# Designing an antibody Fv against a cupin domain-containing protein

The target, a cupin domain-containing protein from Actinomycetota: MKFEFVTGAPISEEQALREAAEMGLHAIAYDHQQTEDSEVHFHEFNVNIWLISGEAAFATPDGEIYEAKSGCRLSAPAGWLHQELISPTHRLVLGTNIPASEWTQPIDKTEPGMLRA

The starting Fv, with its heavy and light chains each numbered sequentially: VH: QVQLLESGGKLVKPGGSLRLSCAASGFTFSDYNMIWIRQAPGKGLEWISYIKWDGSVKIYADSLMGRFTISRDNAKNSLYLQMNSLRTEDTAVYYCARLKKIKPSTYTGINVIDHWGQGTLVTVSS VL: DIVMTQSPLSLPVTPGEPASISCRSSQSVKNRRGYNALEWYLQKPGQSPQLLIYLASDRFSGVPDRFSGSGSGTDFTLKISRVEAEDAGVYYCMQGLFGEYTFGGGTKVEIK

All structures and effects on binding described here are computed, not measured.

## CDR-L1 and CDR-H2

What does light R32Y do in CDR-L1? It is predicted to impair binding. The arginine forms a salt bridge with target E67, rests on target L85 and hydrogen-bonds to the backbone of target I86. Tyrosine lies against target A57, I65, E67 and L85 and makes a backbone hydrogen bond to E67, but cannot pair with its charge. Heavy K58 also loses its hold on target F5, V6 and T7, so the broader packing seems not to repay the losses.

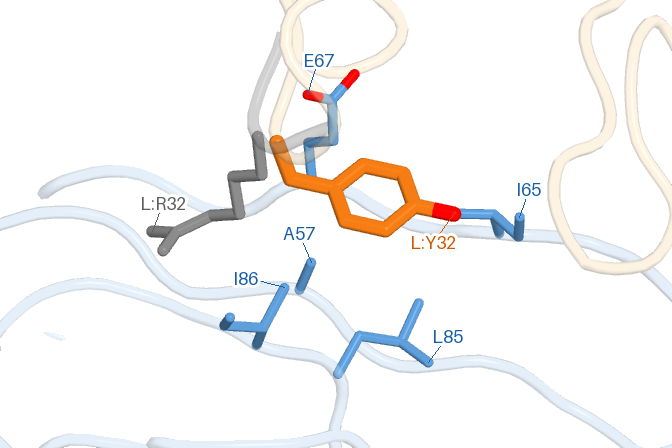
Light R32Y with target A57, I65, E67, L85 and I86, the parent overlaid on the new pose, with the old side chain gray, the new one orange and the target blue. These views use one predicted model apiece and draw its polar contacts as dashes; the discussion ignores those that don't recur across predictions.

How does heavy I59D, in CDR-H2, fare? It is expected to hurt badly. Isoleucine sits against target T7, whereas the variant cannot be placed reliably on the target, so its contacts are unknown. A charged group is plausibly a poor substitute for a hydrophobic one here.

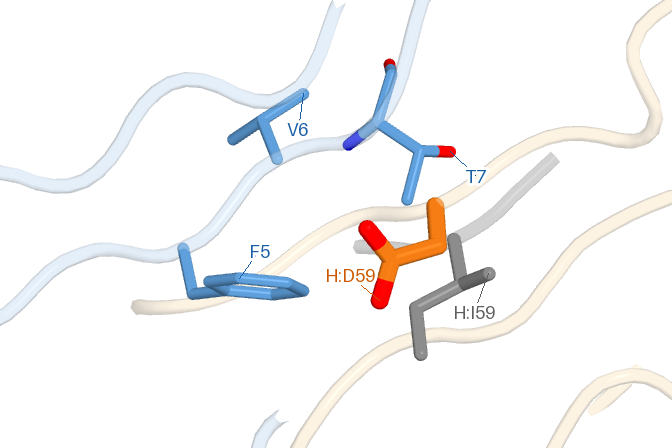
Heavy I59D, overlaid on the parent's pose, with target F5, V6 and T7.

What about heavy I59T at the same position? This variant is far inferior by the score. Threonine still touches target T7, so no lost contact explains the drop. Both replacements are smaller and more polar than isoleucine, which suggests that this position needs hydrophobic bulk.

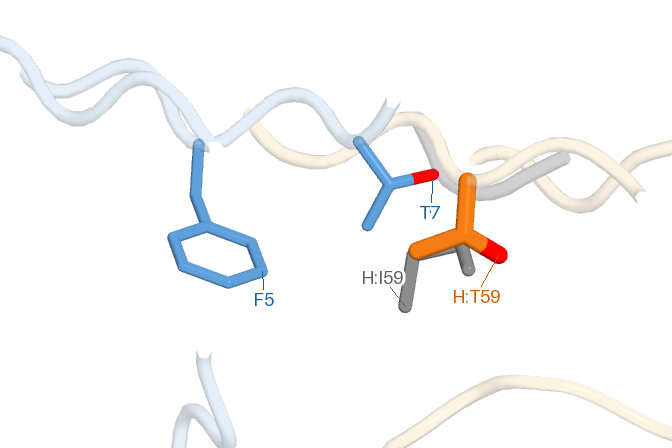
Heavy I59T with target F5 and T7.

## CDR-L3 and CDR-H3

What follows from light F98L in CDR-L3? The mutation is predicted to improve binding, and the variant becomes the parent. Phenylalanine and leucine both lean on target E67. The smaller side chain may fit more comfortably, though the contacts themselves show no difference.

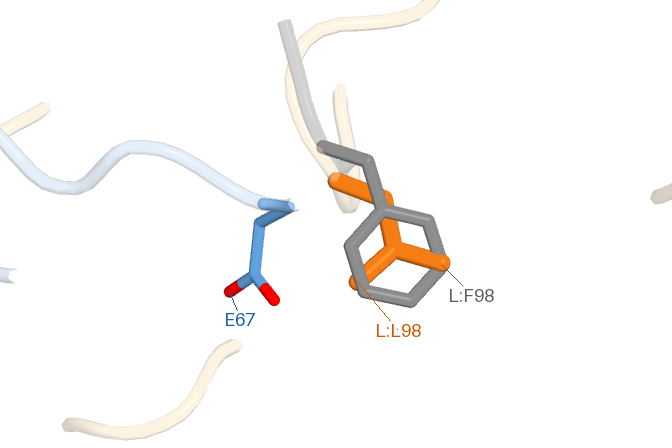
Light F98L with target E67.

How does heavy G109F, in CDR-H3, compare with the parent? It is predicted to stabilize the complex and is carried forward. Glycine has no lasting contact with the target, while phenylalanine settles against target G63 and E64. Because target G63 has no side chain, it probably leaves a stretch of backbone accessible to a flat ring.

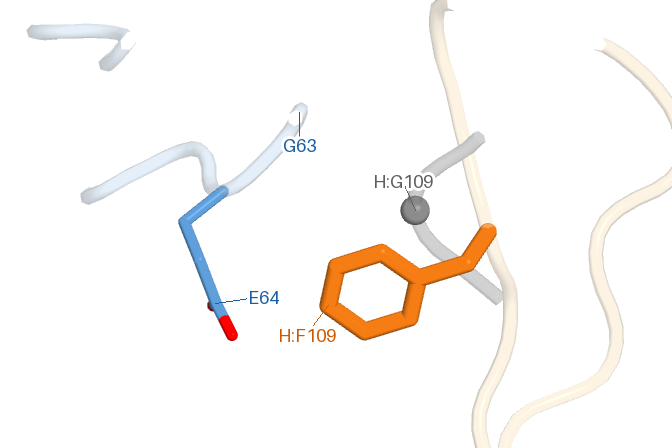
Heavy G109F with target G63 and E64.

## The light loops and the CDR-H2 strand

What is the effect of light R33N in CDR-L1? It is expected to hurt. Neither residue holds a steady contact with the target, so the contacts offer no explanation. The target is acidic overall, and removing a positive charge may weaken a longer-range attraction.

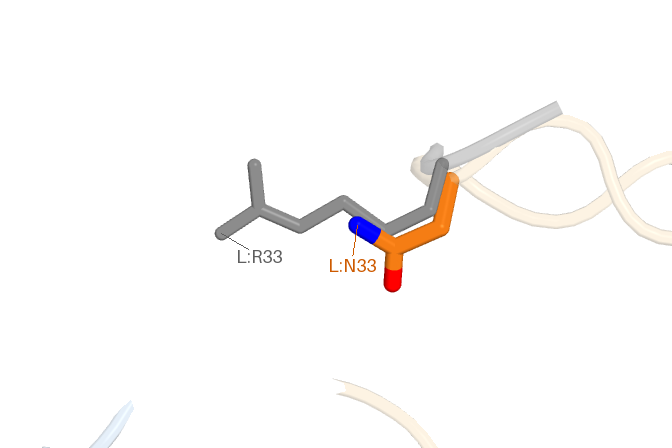
Light R33N, with no target residue near enough to draw.

What happens with heavy K58T + light R32Y + light L98I, spread over CDR-H2, CDR-L1 and CDR-L3? Together they are predicted to destabilize the complex severely. In the parent, heavy K58 pairs its backbone with target F5 and T7 and touches V6, light R32 engages target E67, L85 and I86, and light L98 meets target I65 and E67. The variant yields no dependable arrangement for comparison. Light R32Y is unfavorable alone and may contribute, but the loss cannot be divided among the mutations.

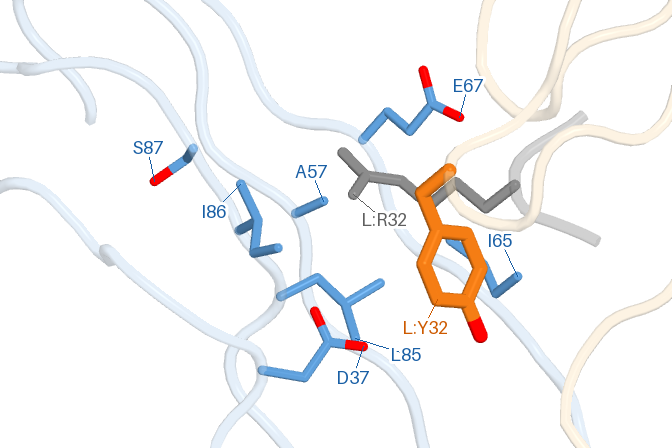
Light R32Y with target D37, A57, I65, E67, L85, I86 and S87.

How does heavy S56W + heavy K58S + light L98N fare across CDR-H2 and CDR-L3? By the score, it is far inferior to the parent. Heavy W56 keeps the backbone hydrogen bond with target F5 but lies on target K2 and E4 instead of F3. Heavy S58 keeps its backbone bonds yet no longer reaches target V6. Light N98 adds a hydrogen bond to target E67 and leaves target I65.

Elsewhere, heavy V57 gains target F3 and heavy K103 bonds to the backbone of target D62, while heavy K101 loses its salt bridge with target E64. No single mutation can be blamed, but backbone pairing alone is apparently not enough.

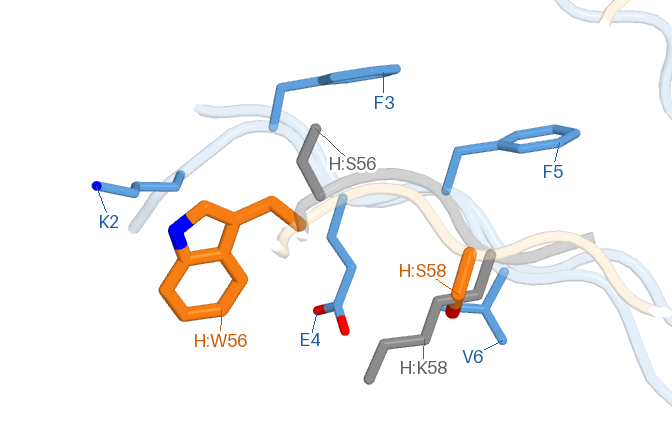
Heavy S56W + heavy K58S with target K2, F3, E4, F5 and V6.

What does heavy V57W do in CDR-H2? It is predicted to impair binding greatly. Valine nestles against the rings of target F5 and Y66, and with tryptophan no trustworthy binding mode emerges. The likely cause is size: a bulky indole here could push the paired backbones apart.

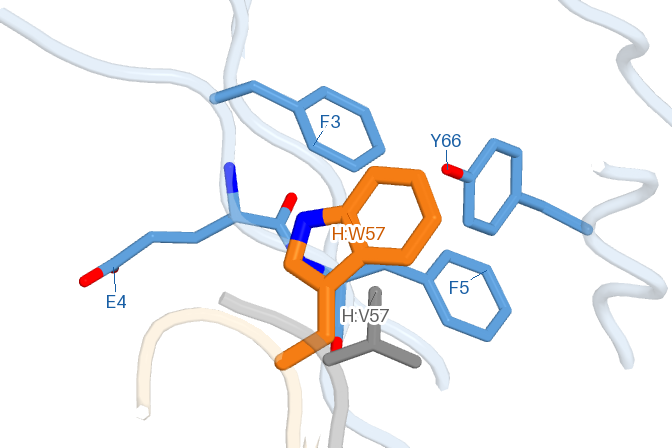
Heavy V57W, overlaid on the parent's pose, with target F3, E4, F5 and Y66.

And heavy K58N, one residue along? This mutation is expected to hurt. Asparagine preserves the backbone hydrogen bonds with target F5 and T7 and the contact with target V6. The differences lie in CDR-H3, where heavy K101 loses its salt bridge with target E64 and heavy K103 gains a bond to the backbone of target D62. That exchange, or the missing positive charge, may account for the result.

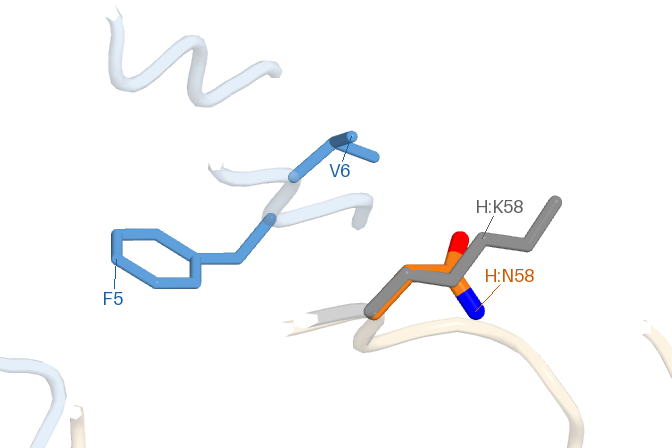
Heavy K58N with target F5 and V6.

What comes of heavy S56D in the same stretch? It is predicted to destabilize the complex strongly. Like serine, aspartate touches target F3 and pairs its backbone with target F5, so the contacts leave the drop unexplained. One possibility is that the carboxylate is repelled by nearby target E4, or is costly to strip of water.

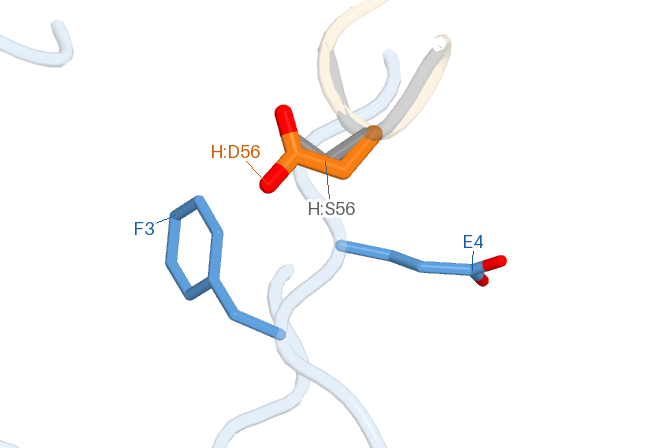
Heavy S56D with target F3 and E4.

## In and around the loops facing target D62 to K69

How does light G99P, in CDR-L3, fare? It is expected to help and joins the parent. Glycine makes no steady contact, whereas proline presses against target E67 and K69, and neighboring light L98 gives up its contact with E67. The ring offers a nonpolar surface to the carbon portions of these charged side chains, and it may also stiffen the loop in a useful shape.

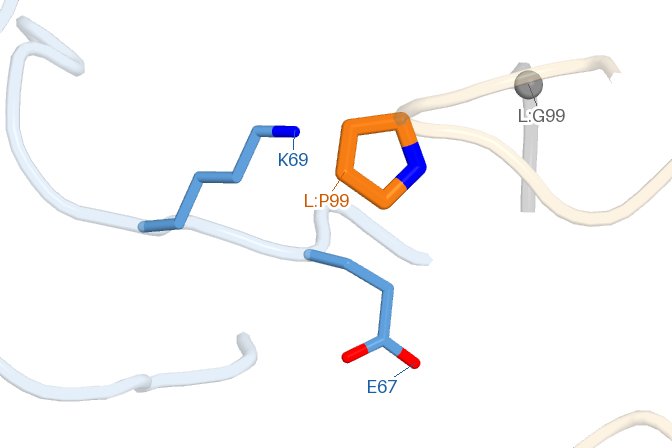
Light G99P with target E67 and K69, the parent overlaid on the new pose.

What does light A37Q do in CDR-L1? Predicted binding is essentially unchanged, and the parent stays as it is. Neither alanine nor glutamine engages the target consistently, which fits a neutral result.

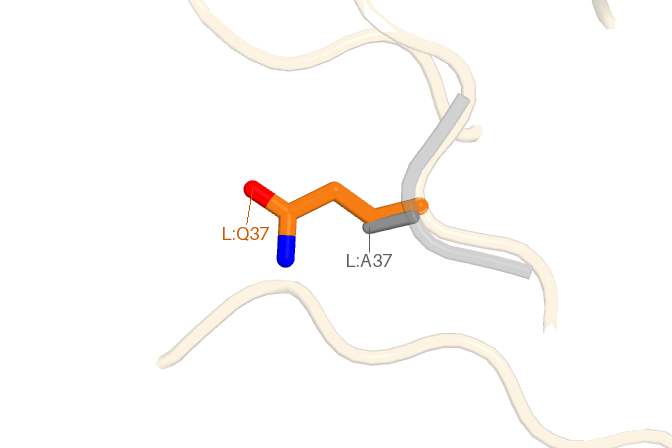
Light A37Q, with no target residue near enough to draw.

What about heavy W53N + heavy K103E + light A37Q, in CDR-H2, CDR-H3 and CDR-L1? The combination is superior by the score, and all three mutations are carried forward. None of these positions has a steady target contact before or after, so the effect appears indirect. Heavy N33 gains a hydrogen bond to target E64, and heavy Y50 now touches and hydrogen-bonds to target Y66. Meanwhile, contacts lapse between heavy I59 and target F5, heavy F109 and target E64, and light R32 and target I65.

Light A37Q is neutral alone, which points toward the heavy mutations, although neither is tested separately and all three may cooperate.

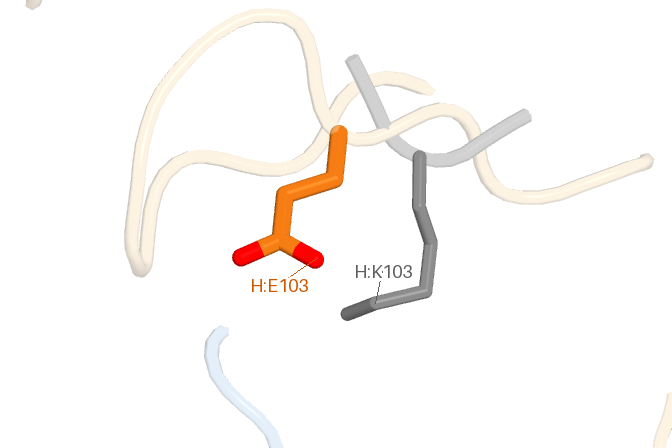
Heavy K103E, with no target residue near enough to draw.

What is the effect of heavy N33G in CDR-H1? It is predicted to impair binding. Glycine has no side chain to supply the hydrogen bond to target E64. Heavy Y50 also lets go of target Y66, and heavy K52 loses a salt bridge with target D62, although heavy I59 regains target F5. The asparagine thus seems to support a wider polar network.

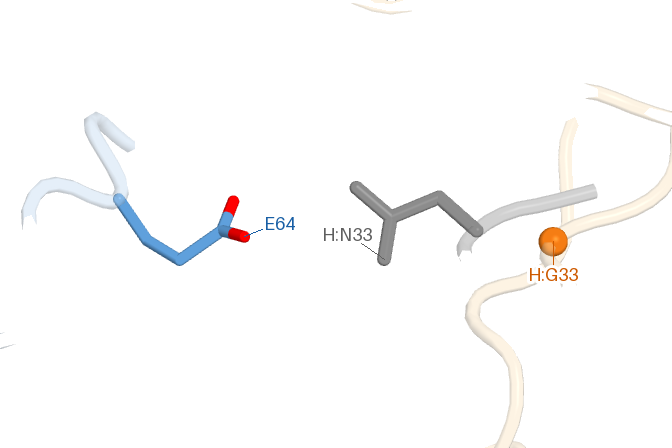
Heavy N33G with target E64.

How does light R32L, in CDR-L1, compare with the parent? It is inferior by the score. Leucine lies against target E67 and L85 but forms neither the salt bridge with E67 nor the hydrogen bond to the target I86 backbone. Heavy Y50 gains a hydrogen bond to target E64, and light R33 forms a salt bridge with target D37 and touches target I65, without making up the difference. As with tyrosine, packing appears unable to replace arginine's polar interactions.

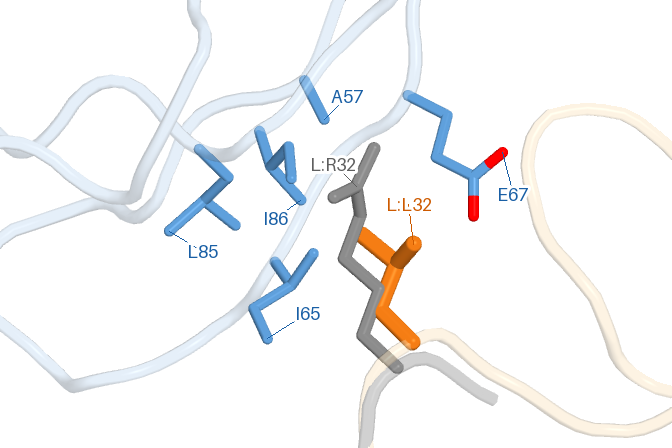
Light R32L with target A57, I65, E67, L85 and I86.

What follows from heavy N111Q in CDR-H3? The mutation is predicted to destabilize the complex. Asparagine hydrogen-bonds to target E64, while glutamine, one carbon longer, finds no steady partner on the target. Heavy N33 also loses target E64, and heavy Y50 loses target Y66. Packing returns between heavy I59 and target F5, heavy F109 and target E64, and light R32 and target I65, but the amide's exact reach seems to matter more.

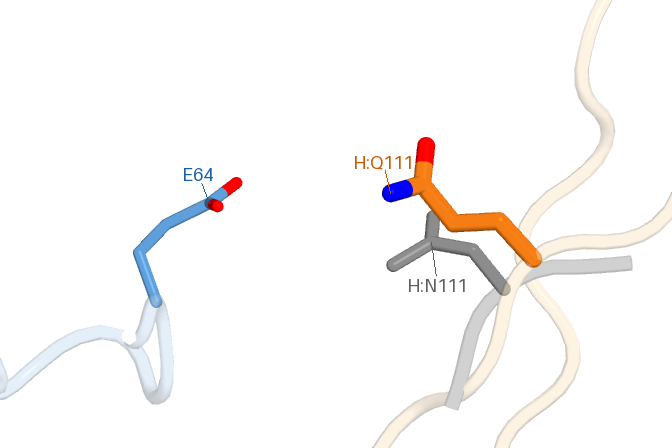
Heavy N111Q with target E64.

## The whole interface

The best design carries heavy W53N + K103E + G109F and light A37Q + F98L + G99P. It is predicted to bind far better than the starting Fv, with a confidently modelled interface.

Its sequence is: VH: QVQLLESGGKLVKPGGSLRLSCAASGFTFSDYNMIWIRQAPGKGLEWISYIKNDGSVKIYADSLMGRFTISRDNAKNSLYLQMNSLRTEDTAVYYCARLKKIEPSTYTFINVIDHWGQGTLVTVSS VL: DIVMTQSPLSLPVTPGEPASISCRSSQSVKNRRGYNQLEWYLQKPGQSPQLLIYLASDRFSGVPDRFSGSGSGTDFTLKISRVEAEDAGVYYCMQGLLPEYTFGGGTKVEIK

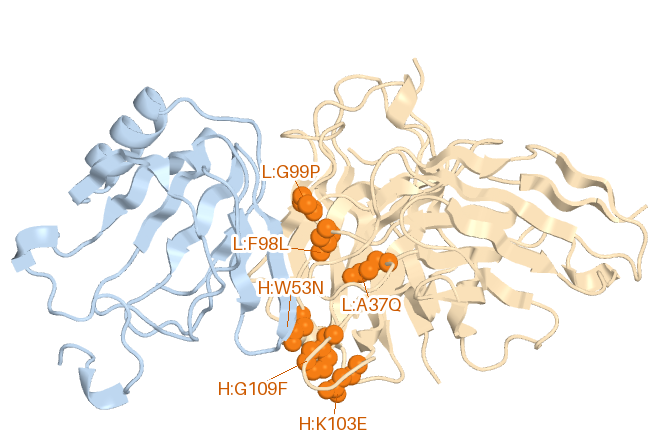
The whole final complex, with the target pale blue, the binder pale orange and the side chains that differ from the start as orange spheres.

Along target F3 to T7, the predictions favor a CDR-H2 strand that pairs backbone to backbone through heavy S56 and K58, with heavy Y60 adding a backbone bond. Its side chains matter too: small and uncharged at heavy 56, compact and hydrophobic at heavy 57, lysine at heavy 58 and hydrophobic at heavy 59.

Along target D62 to K69, they favor well-placed polar partners. Short amides at heavy 33 and 111 join heavy K101 around target E64, while heavy Y50 and K52 hold target Y66. Salt bridges link heavy K52 to target D62, light R32 to target E67, and heavy framework D62 to target K69. Nonpolar rings at heavy 109 and light 99 add packing, and leucine is preferred to phenylalanine at light 98.

The predictions argue against aspartate at heavy 56, small polar residues at heavy 59, great bulk at heavy 57, and losing the positive charge at heavy 58, light 32 or light 33. They also disfavor removing the amide at heavy 33 or lengthening it at heavy 111. Extra packing tends to be rewarded where the binder has no contact to lose, and penalized where it costs a salt bridge or hydrogen bond.